Scientist: The target is ferrous iron transport protein A from Eubacteriales: MSLVEAKVGSVYRVTQMLVEQKILRRLEALGILEGTRIEILNRKRNGATIIKVRGARWALGSDIASGINLEDYTA

The starting minibinder is: HSSGEVKDITIIVKVEVESEEIEKRVVNLLFELYDYAKELFKKGVSVKEVAEKLAELVRERGFEVEAKAVNSPKEIKPKIGESVVLRMIFV

The predicted pose of the binder on its target:
Amino acid sequence: MSLVEAKVGSVYRVTQMLVEQKILRRLEALGILEGTRIEILNRKRNGATIIKVRGARWALGSDIASGINLEDYTA
Amino acid sequence: HSSGEVKDITIIVKVEVESEEIEKRVVNLLFELYDYAKELFKKGVSVKEVAEKLAELVRERGFEVEAKAVNSPKEIKPKIGESVVLRMIFV
């Protein structure tokens, strides 16, 4: 399931990242890669999705978010 | 020719102190920063100017901001207290 479809209030794990190579490298350097735990904090229609990754909060646009595939986090 | 279309924006804020009140303020801040950056890009504002404008907005919302240069986006490191780290990716 894509991050754009993720439910607010739920926790997920990144399974795949389908973004351009330069963007992929930047996301990885900043802390998002396969296996990363992501919590969905909030979303606005036609706006950003706010996520939590450890101690950082991210505002993601729909293009990058649509390239991040997730699975339910069962830990 | 630039189409005037911003393909995507990512903004990252790190906080030193976590609380329910700080979380709400940071979530609202992130929405504001994202929307403002999007507006500025539609007007053709440079990446450097957008980063400076976003840092100003962070300060207006009551956070101390420490900017440092990284590749394309600016990174703003927190000071002790209600400081935030601001990093940006523009596509």
């Amino acid at each position: 399931m894509s991050l754009v479809e993720a439910k607010v209030g739920s926790v997920y794990r990144v399974t795949q990242m389908l973004v351009e190579q330069k963007i992929l490298r930047r996301l990885e350097a900043l802390g998002i890669l396969e296996g990363t735990r992501i919590e969905i904090l909030n979303r606005k229609r036609n706006g950003a999705t706010i996520i939590k990754v450890r101690g950082a909060r991210w505002a993601l646009g729909s293009d990058i978010a649509s390239g991040i595939n997730l699975e339910d986090y069962t830990a | 020719h630039s189409s005037g279309e911003v393909k995507d924006i990512t903004i990252i804020v790190k906080v030193e102190v976590e609380s329910e009140e700080i979380e709400k303020r940071v979530v609202n801040l992130l929405f504001e920063l994202y929307d403002y950056a999007k507006e500025l890009f539609k007007k053709g504002v440079s990446v450097k100017e957008v980063a400076e404008k976003l840092a100003e907005l962070v300060r207006e919302r009551g956070f101390e901001v420490e900017a440092k240069a990284v590749n394309s986006p600016k990174e703003i490191k927190p000071k002790i207290g209600e400081s935030v780290v601001l990093r940006m990716i523009f596509v």

Every structure and binding outcome here comes from prediction, and nothing is measured.

What happens with P73→G, I80→P and I89→P in the binder?

Colleague: The modelled interface holds about level, so the starting design remains the parent sequence. Loop positions 73 and 80 have no stable target contact either way. Proline at 89, in the third strand, gives up isoleucine's contacts with target R26 and L30, but new contacts elsewhere, including binder V13 and V17 against target R57, may compensate.

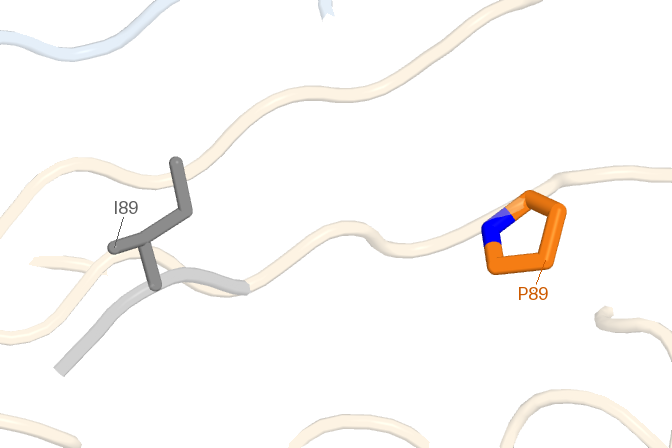
I89→P, with the old binder overlaid on the new pose and no target residue near enough to draw; close-ups show old side chains gray, new ones orange and target residues blue. The close-ups each come from a single predicted structure, whose polar contacts are dashed; the discussion ignores those that don't recur across predictions.

Scientist: What about D8→N, E23→R and K38→L?

Colleague: This mutant is a far poorer predicted binder. Binder E23, in the first helix, forms a salt bridge with target R57, which arginine cannot keep. N8 loses aspartate's contacts with target G61, D63 and I64, and L38 loses a marginal one with target N46. The pose shifts as well. Charge reversal at 23 is a plausible cause, though it is not isolated.

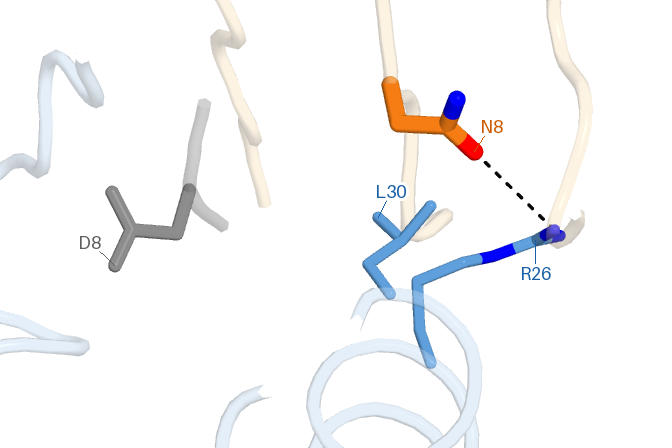
D8→N with target R26 and L30, the old binder overlaid on the new pose.

Scientist: And D8→S alone?

Colleague: The modelled interface improves, and S8 enters the parent sequence. The aspartate in the first strand sits close to target D63, another negative charge. Serine gives up its packing but hydrogen-bonds to D63, so relief of repulsion is the likely benefit. Binder D35 also gains a salt bridge with target K44.

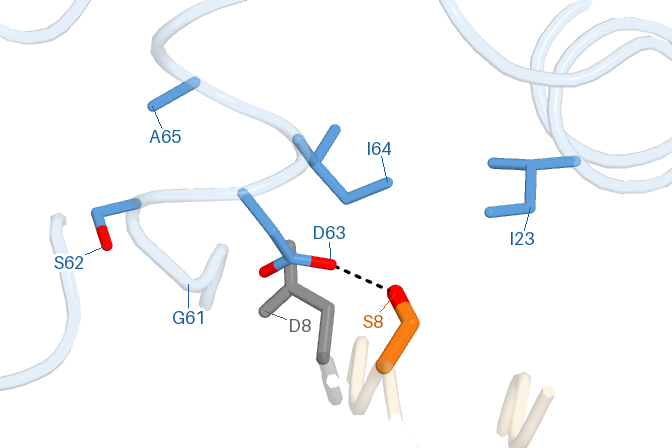
D8→S with target I23, G61, S62, D63, I64 and A65.

Scientist: How do K14→N, V15→W and L30→M fare?

Colleague: The modelled interface deteriorates sharply. Binder M30 meets the same target residues as leucine, I50, R57, W58 and A59, while N14 loosens its contact with target A56 and the bulky W15 stays peripheral. Binder E18 and V26 also lose their contacts with target R57. No single substitution can be blamed.

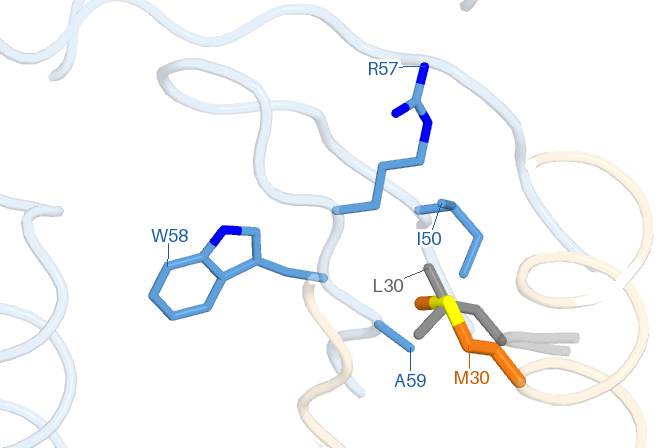
Binder L30→M with target I50, R57, W58 and A59.

Scientist: What comes of Y34→F, R87→T and I89→H?

Colleague: A poorer predicted binder. F34 keeps the helix against target A48, A59 and G61 and adds L60, while position 87 stays marginal. Histidine at 89 loses contact with target R26 and L30, and binder S8 loses its hydrogen bond to target D63. Proline at 89 sheds the same contacts without a net cost, so that loss alone may not explain this.

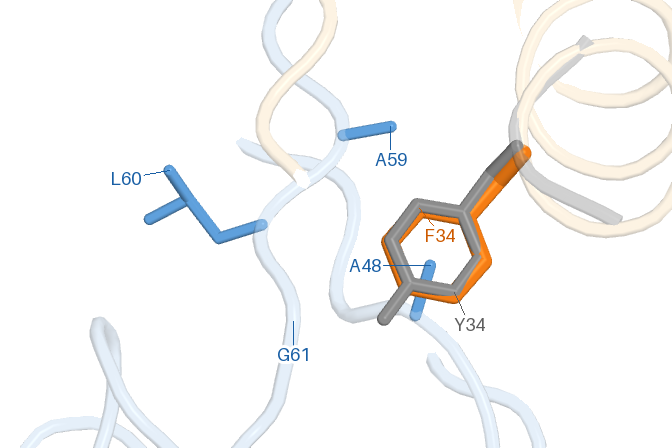
Y34→F with target A48, A59, L60 and G61.

Scientist: What does S72→N do?

Colleague: The modelled interface is essentially unchanged. Neither side chain at this loop position has a lasting contact with the target, and the parent sequence keeps serine.

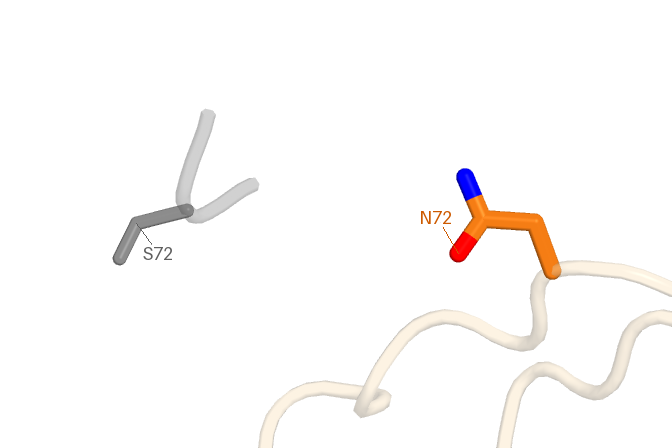
S72→N, the old binder overlaid on the new pose, with no target residue near enough to draw.

Scientist: And K74→R, E75→A and R87→N?

Colleague: This is a better predicted binder, and all three substitutions carry forward. The pose shifts. Where R87 only grazes target L30, N87 lies against target W58 and forms backbone hydrogen bonds with R57 and A59, as neighbouring strands do in a sheet. In the binder's loop, A75 gains a backbone hydrogen bond with target A29 and rests on target L30, while R74 just brushes both.

Binder V6 now meets target K22, I23 and R26, whereas binder T10 leaves target W58 and L60, and binder S8 loses its bond to target D63. The third strand seems to take over from the first, though which substitution drives this is unresolved.

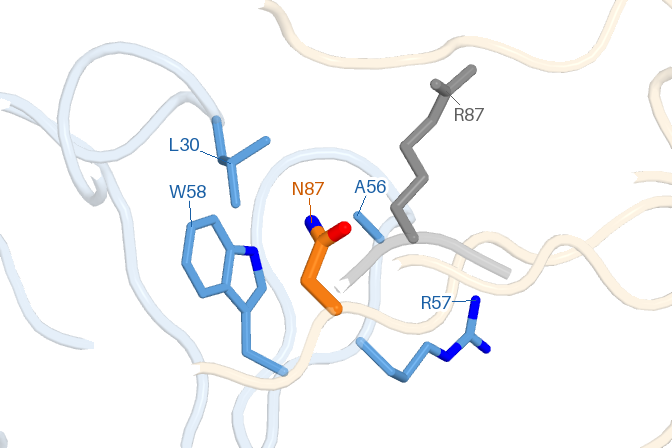
R87→N with target L30, A56, R57 and W58, the old binder overlaid on the new pose.

Scientist: What follows from E23→Y, I89→Q and V91→N?

Colleague: The mutant is a much poorer predicted binder, and it cannot be placed reliably on the target. In the parent sequence, I89 and V91 cover a largely nonpolar patch including target I23, L27, L30, W58 and I64, and E23 pairs with target R57. Putting polar amides on that patch while removing the charge partner probably weakens two anchors at once.

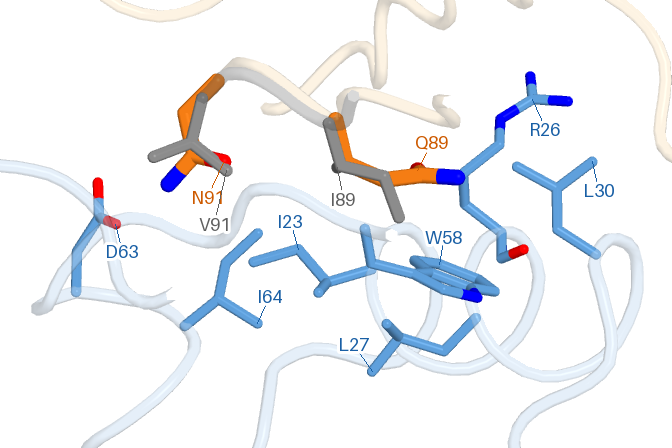
I89→Q and V91→N overlaid on the earlier pose, with target I23, R26, L27, L30, W58, D63 and I64.

Scientist: How about N71→Q?

Colleague: Predicted binding stays about the same, so N71 remains. Its backbone hydrogen bond to target R26 gives way to another hydrogen bond from glutamine, and binder S8 gains one to R26 too, without a clear net benefit.

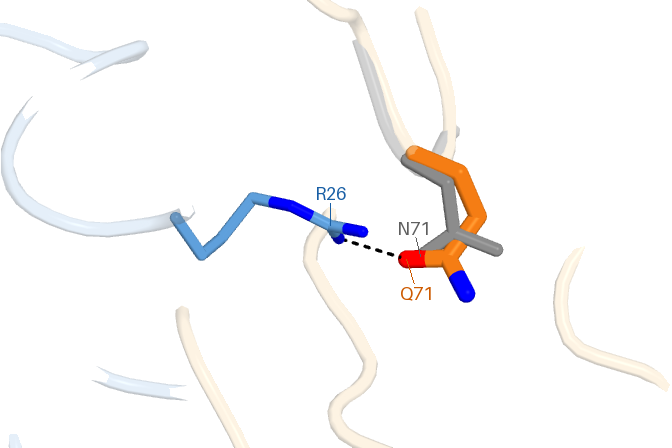
N71→Q with target R26.

Scientist: Take F31→Y, P73→K and L86→F. What happens?

Colleague: The modelled interface deteriorates. Y31 keeps phenylalanine's place against target N42, R43, K44, A48 and I50, adding hydrogen bonds to the backbone of the first three. F86 gains contact with target R57 and K73 stays marginal, while binder S72 loses its backbone bond to target R26. The contacts do not readily explain the decline, although burying a hydroxyl can cost more than its hydrogen bonds repay.

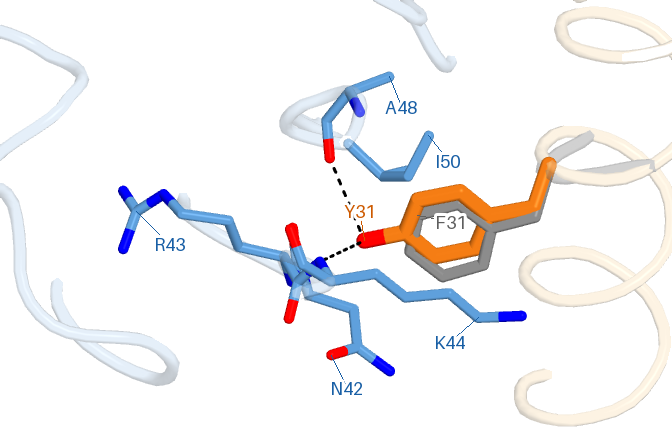
F31→Y with target N42, R43, K44, A48 and I50.

Scientist: And N87→M by itself?

Colleague: That gives a poorer predicted binder. Methionine loses the backbone bonds to target R57 and A59 and the contact with W58, only skimming A59. Binder I89 also comes off target W58. Although these bonds use main-chain atoms, the side chain appears to influence whether the strand can settle close enough to make them.

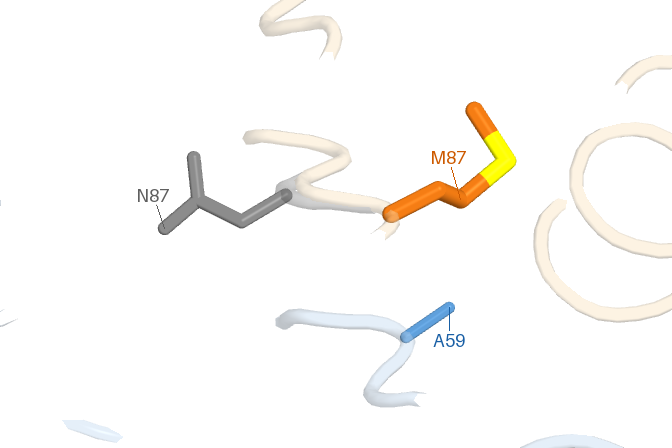
N87→M with target A59, the old binder overlaid on the new pose.

Scientist: What about E5→N, L30→F and L86→R?

Colleague: The modelled interface deteriorates severely, leaving no dependable binding arrangement. Binder E5 and L86 are peripheral in the parent sequence, but its L30 nestles against target I50, R57, W58 and A59. A rigid ring may crowd that site, and arginine at 86 may be repelled by target R57. Both explanations are inferences from the parent's contacts.

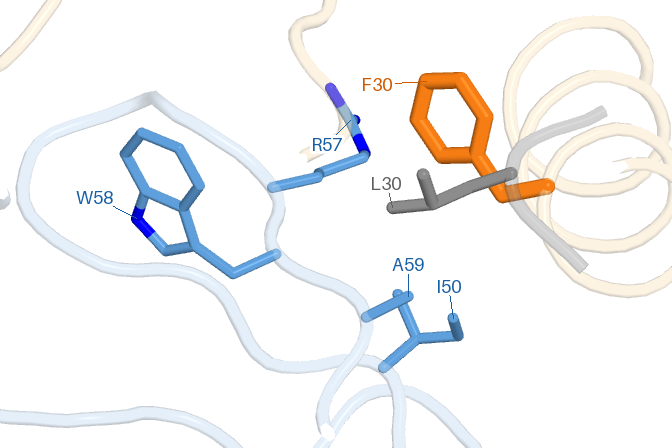
Binder L30→F with target I50, R57, W58 and A59.

Scientist: What is the effect of S2→Y?

Colleague: It is a comparable predicted binder and is not kept. Serine and tyrosine alike only graze target E20, so the larger ring seems to find nothing to grip.

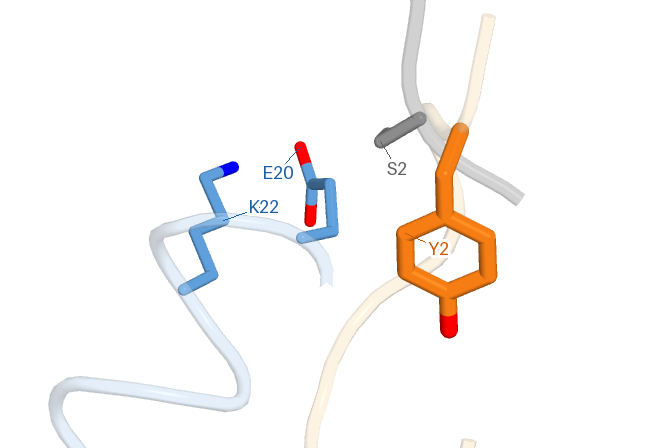
S2→Y with target E20 and K22.

Scientist: And E23→Y, Y34→W and A75→L together?

Colleague: They make a far poorer predicted binder. Y23 trades the salt bridge with target R57 for contact with L41. W34 still lies on target A48 and A59 but lacks tyrosine's hydrogen bond to the G61 backbone. L75 loses alanine's backbone bond to target A29 and its contact with target L30. Each position gives up a polar interaction, and the losses may add up.

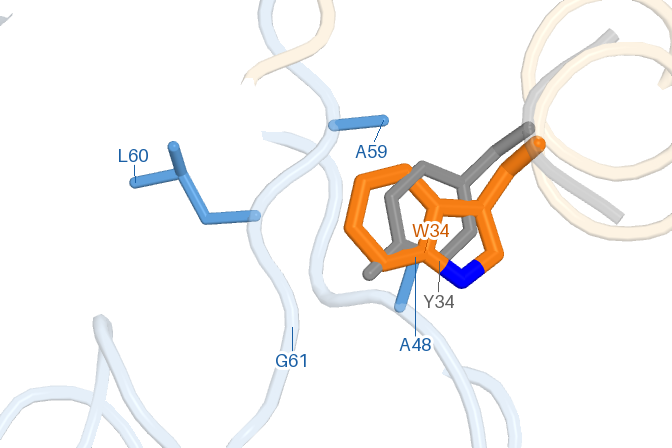
Y34→W with target A48, A59, L60 and G61.

Scientist: How does the mutant with Y36→L, V85→E and I89→V do?

Colleague: Its modelled interface improves, and it becomes the parent sequence. The smaller V89 keeps target W58 and I64, gains L60, and leaves target R26, L27 and L30. E85 preserves valine's contact with target A56 and backbone bond to R57, while helix position 36 has no stable contact before or after. Binder S8 gains a hydrogen bond to target R26, and binder V17 reaches target R57. Valine may seat the strand more comfortably, but the gain belongs to the set.

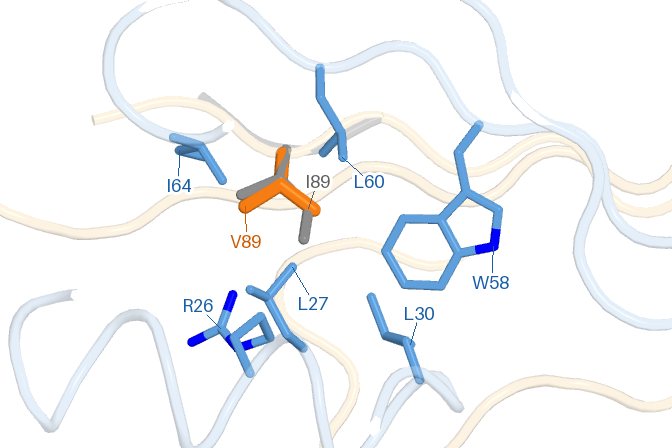
I89→V with target R26, L27, L30, W58, L60 and I64.

Scientist: What do V6→A, P73→R and F90→Y give?

Colleague: A poorer predicted binder. Alanine at 6 still meets target K22 and I23 but no longer reaches R26, and the binder's hydrogen bonds to that arginine rearrange. Positions 73 and 90 remain at the fringe. Reduced coverage by the shorter side chain is a reasonable guess at the cause.

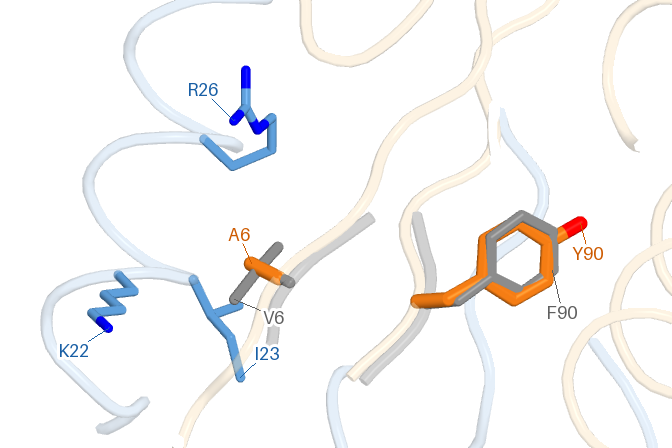
V6→A and F90→Y with target K22, I23 and R26.

Scientist: What about S72→N in this parent sequence?

Colleague: The modelled interface is about as good as before, and serine stays. Asparagine loses only faint contacts with target R26 and L30, and binder V17 slips off target R57 at no evident cost.

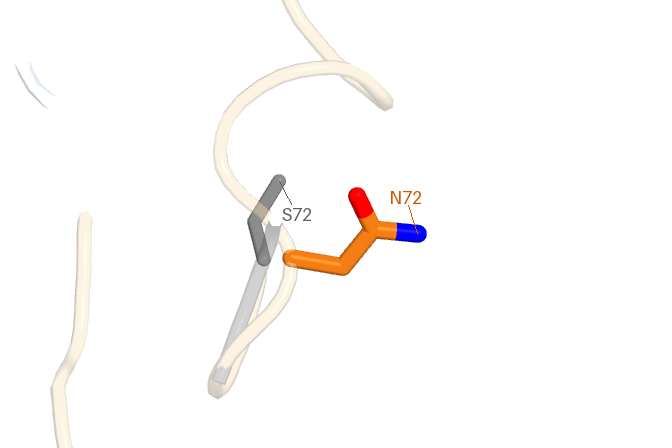
S72→N, with no target residue near enough to draw.

Scientist: And L30→I, P73→N and E85→L?

Colleague: Here the modelled interface deteriorates. Binder I30 retains target I50, R57 and A59 but loses W58, and nearby binder V27 loses target I50. L85 keeps glutamate's contacts, and N73 remains marginal. Isoleucine branches closer to the backbone than leucine and may fit this helix site less well, though the other substitutions could contribute.

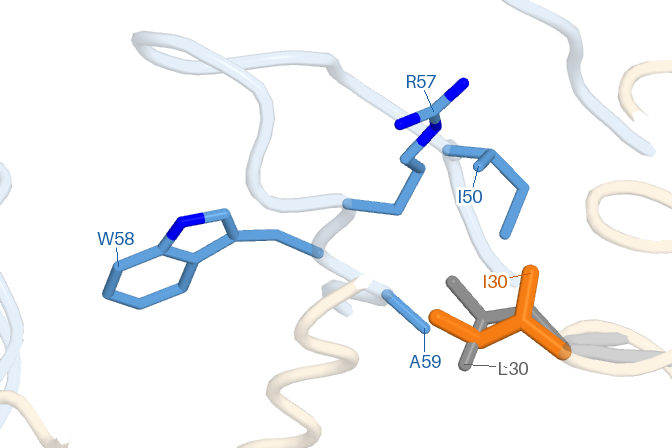
Binder L30→I with target I50, R57, W58 and A59.

Scientist: What happens with E23→T, L30→G and F31→G?

Colleague: The result is a much poorer predicted binder, with no trustworthy placement on the target. The glycines remove two large nonpolar side chains that flank target I50, and threonine cannot form the salt bridge with target R57. Adjacent glycines may also destabilize the helix itself.

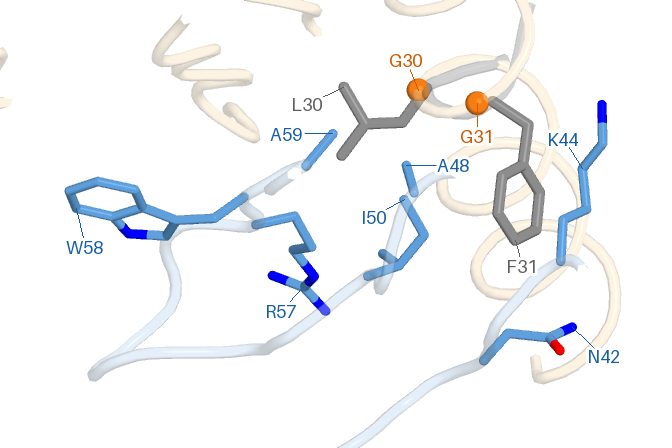
Binder F31→G and L30→G overlaid on the earlier pose, with target N42, K44, A48, I50, R57, W58 and A59.

Scientist: Which design comes out best overall?

Colleague: The one carrying D8→S, Y36→L, K74→R, E75→A, V85→E, R87→N and I89→V. It is a far better predicted binder than the start, with a confidently modelled interface: HSSGEVKSITIIVKVEVESEEIEKRVVNLLFELYDLAKELFKKGVSVKEVAEKLAELVRERGFEVEAKAVNSPRAIKPKIGESVELNMVFV

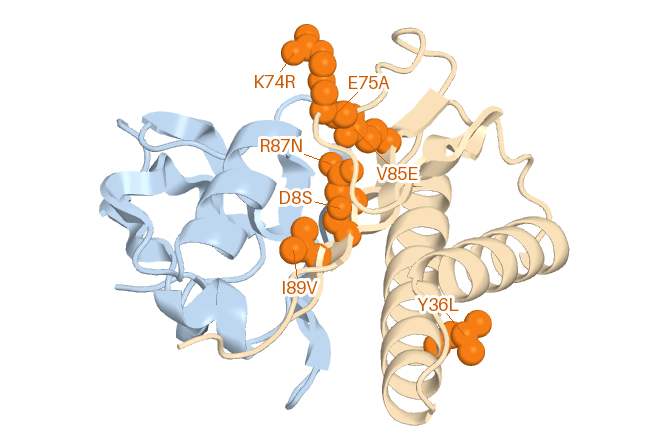
The whole final complex, with the target pale blue, the binder pale orange and side chains that differ from the start as orange spheres.

Scientist: So what does this target want from a binder?

Colleague: On the binder's first helix, the predictions favor glutamate at 23 to pair with target R57, leucine at 30 and phenylalanine at 31 around target I50, and tyrosine at 34 to hydrogen-bond to the target's G61 backbone. Binder D35 adds a salt bridge with target K44.

They also favor a third strand whose backbone pairs with target R57 and A59 through positions 85 and 87, with asparagine preferred over methionine at 87. Compact nonpolar side chains at 89 and 91 cover target I23, W58, L60 and I64. Binder V6, S8 and N71 gather around target R26, and the small A75 rests on target L30.

The predictions argue against an acid beside target D63, losing the negative charge at binder 23, reshaping the leucine at binder 30, or putting polar side chains at binder 89 and 91. Much of this rests on combined substitutions, so the preferences at 8 and 87 are the most directly supported.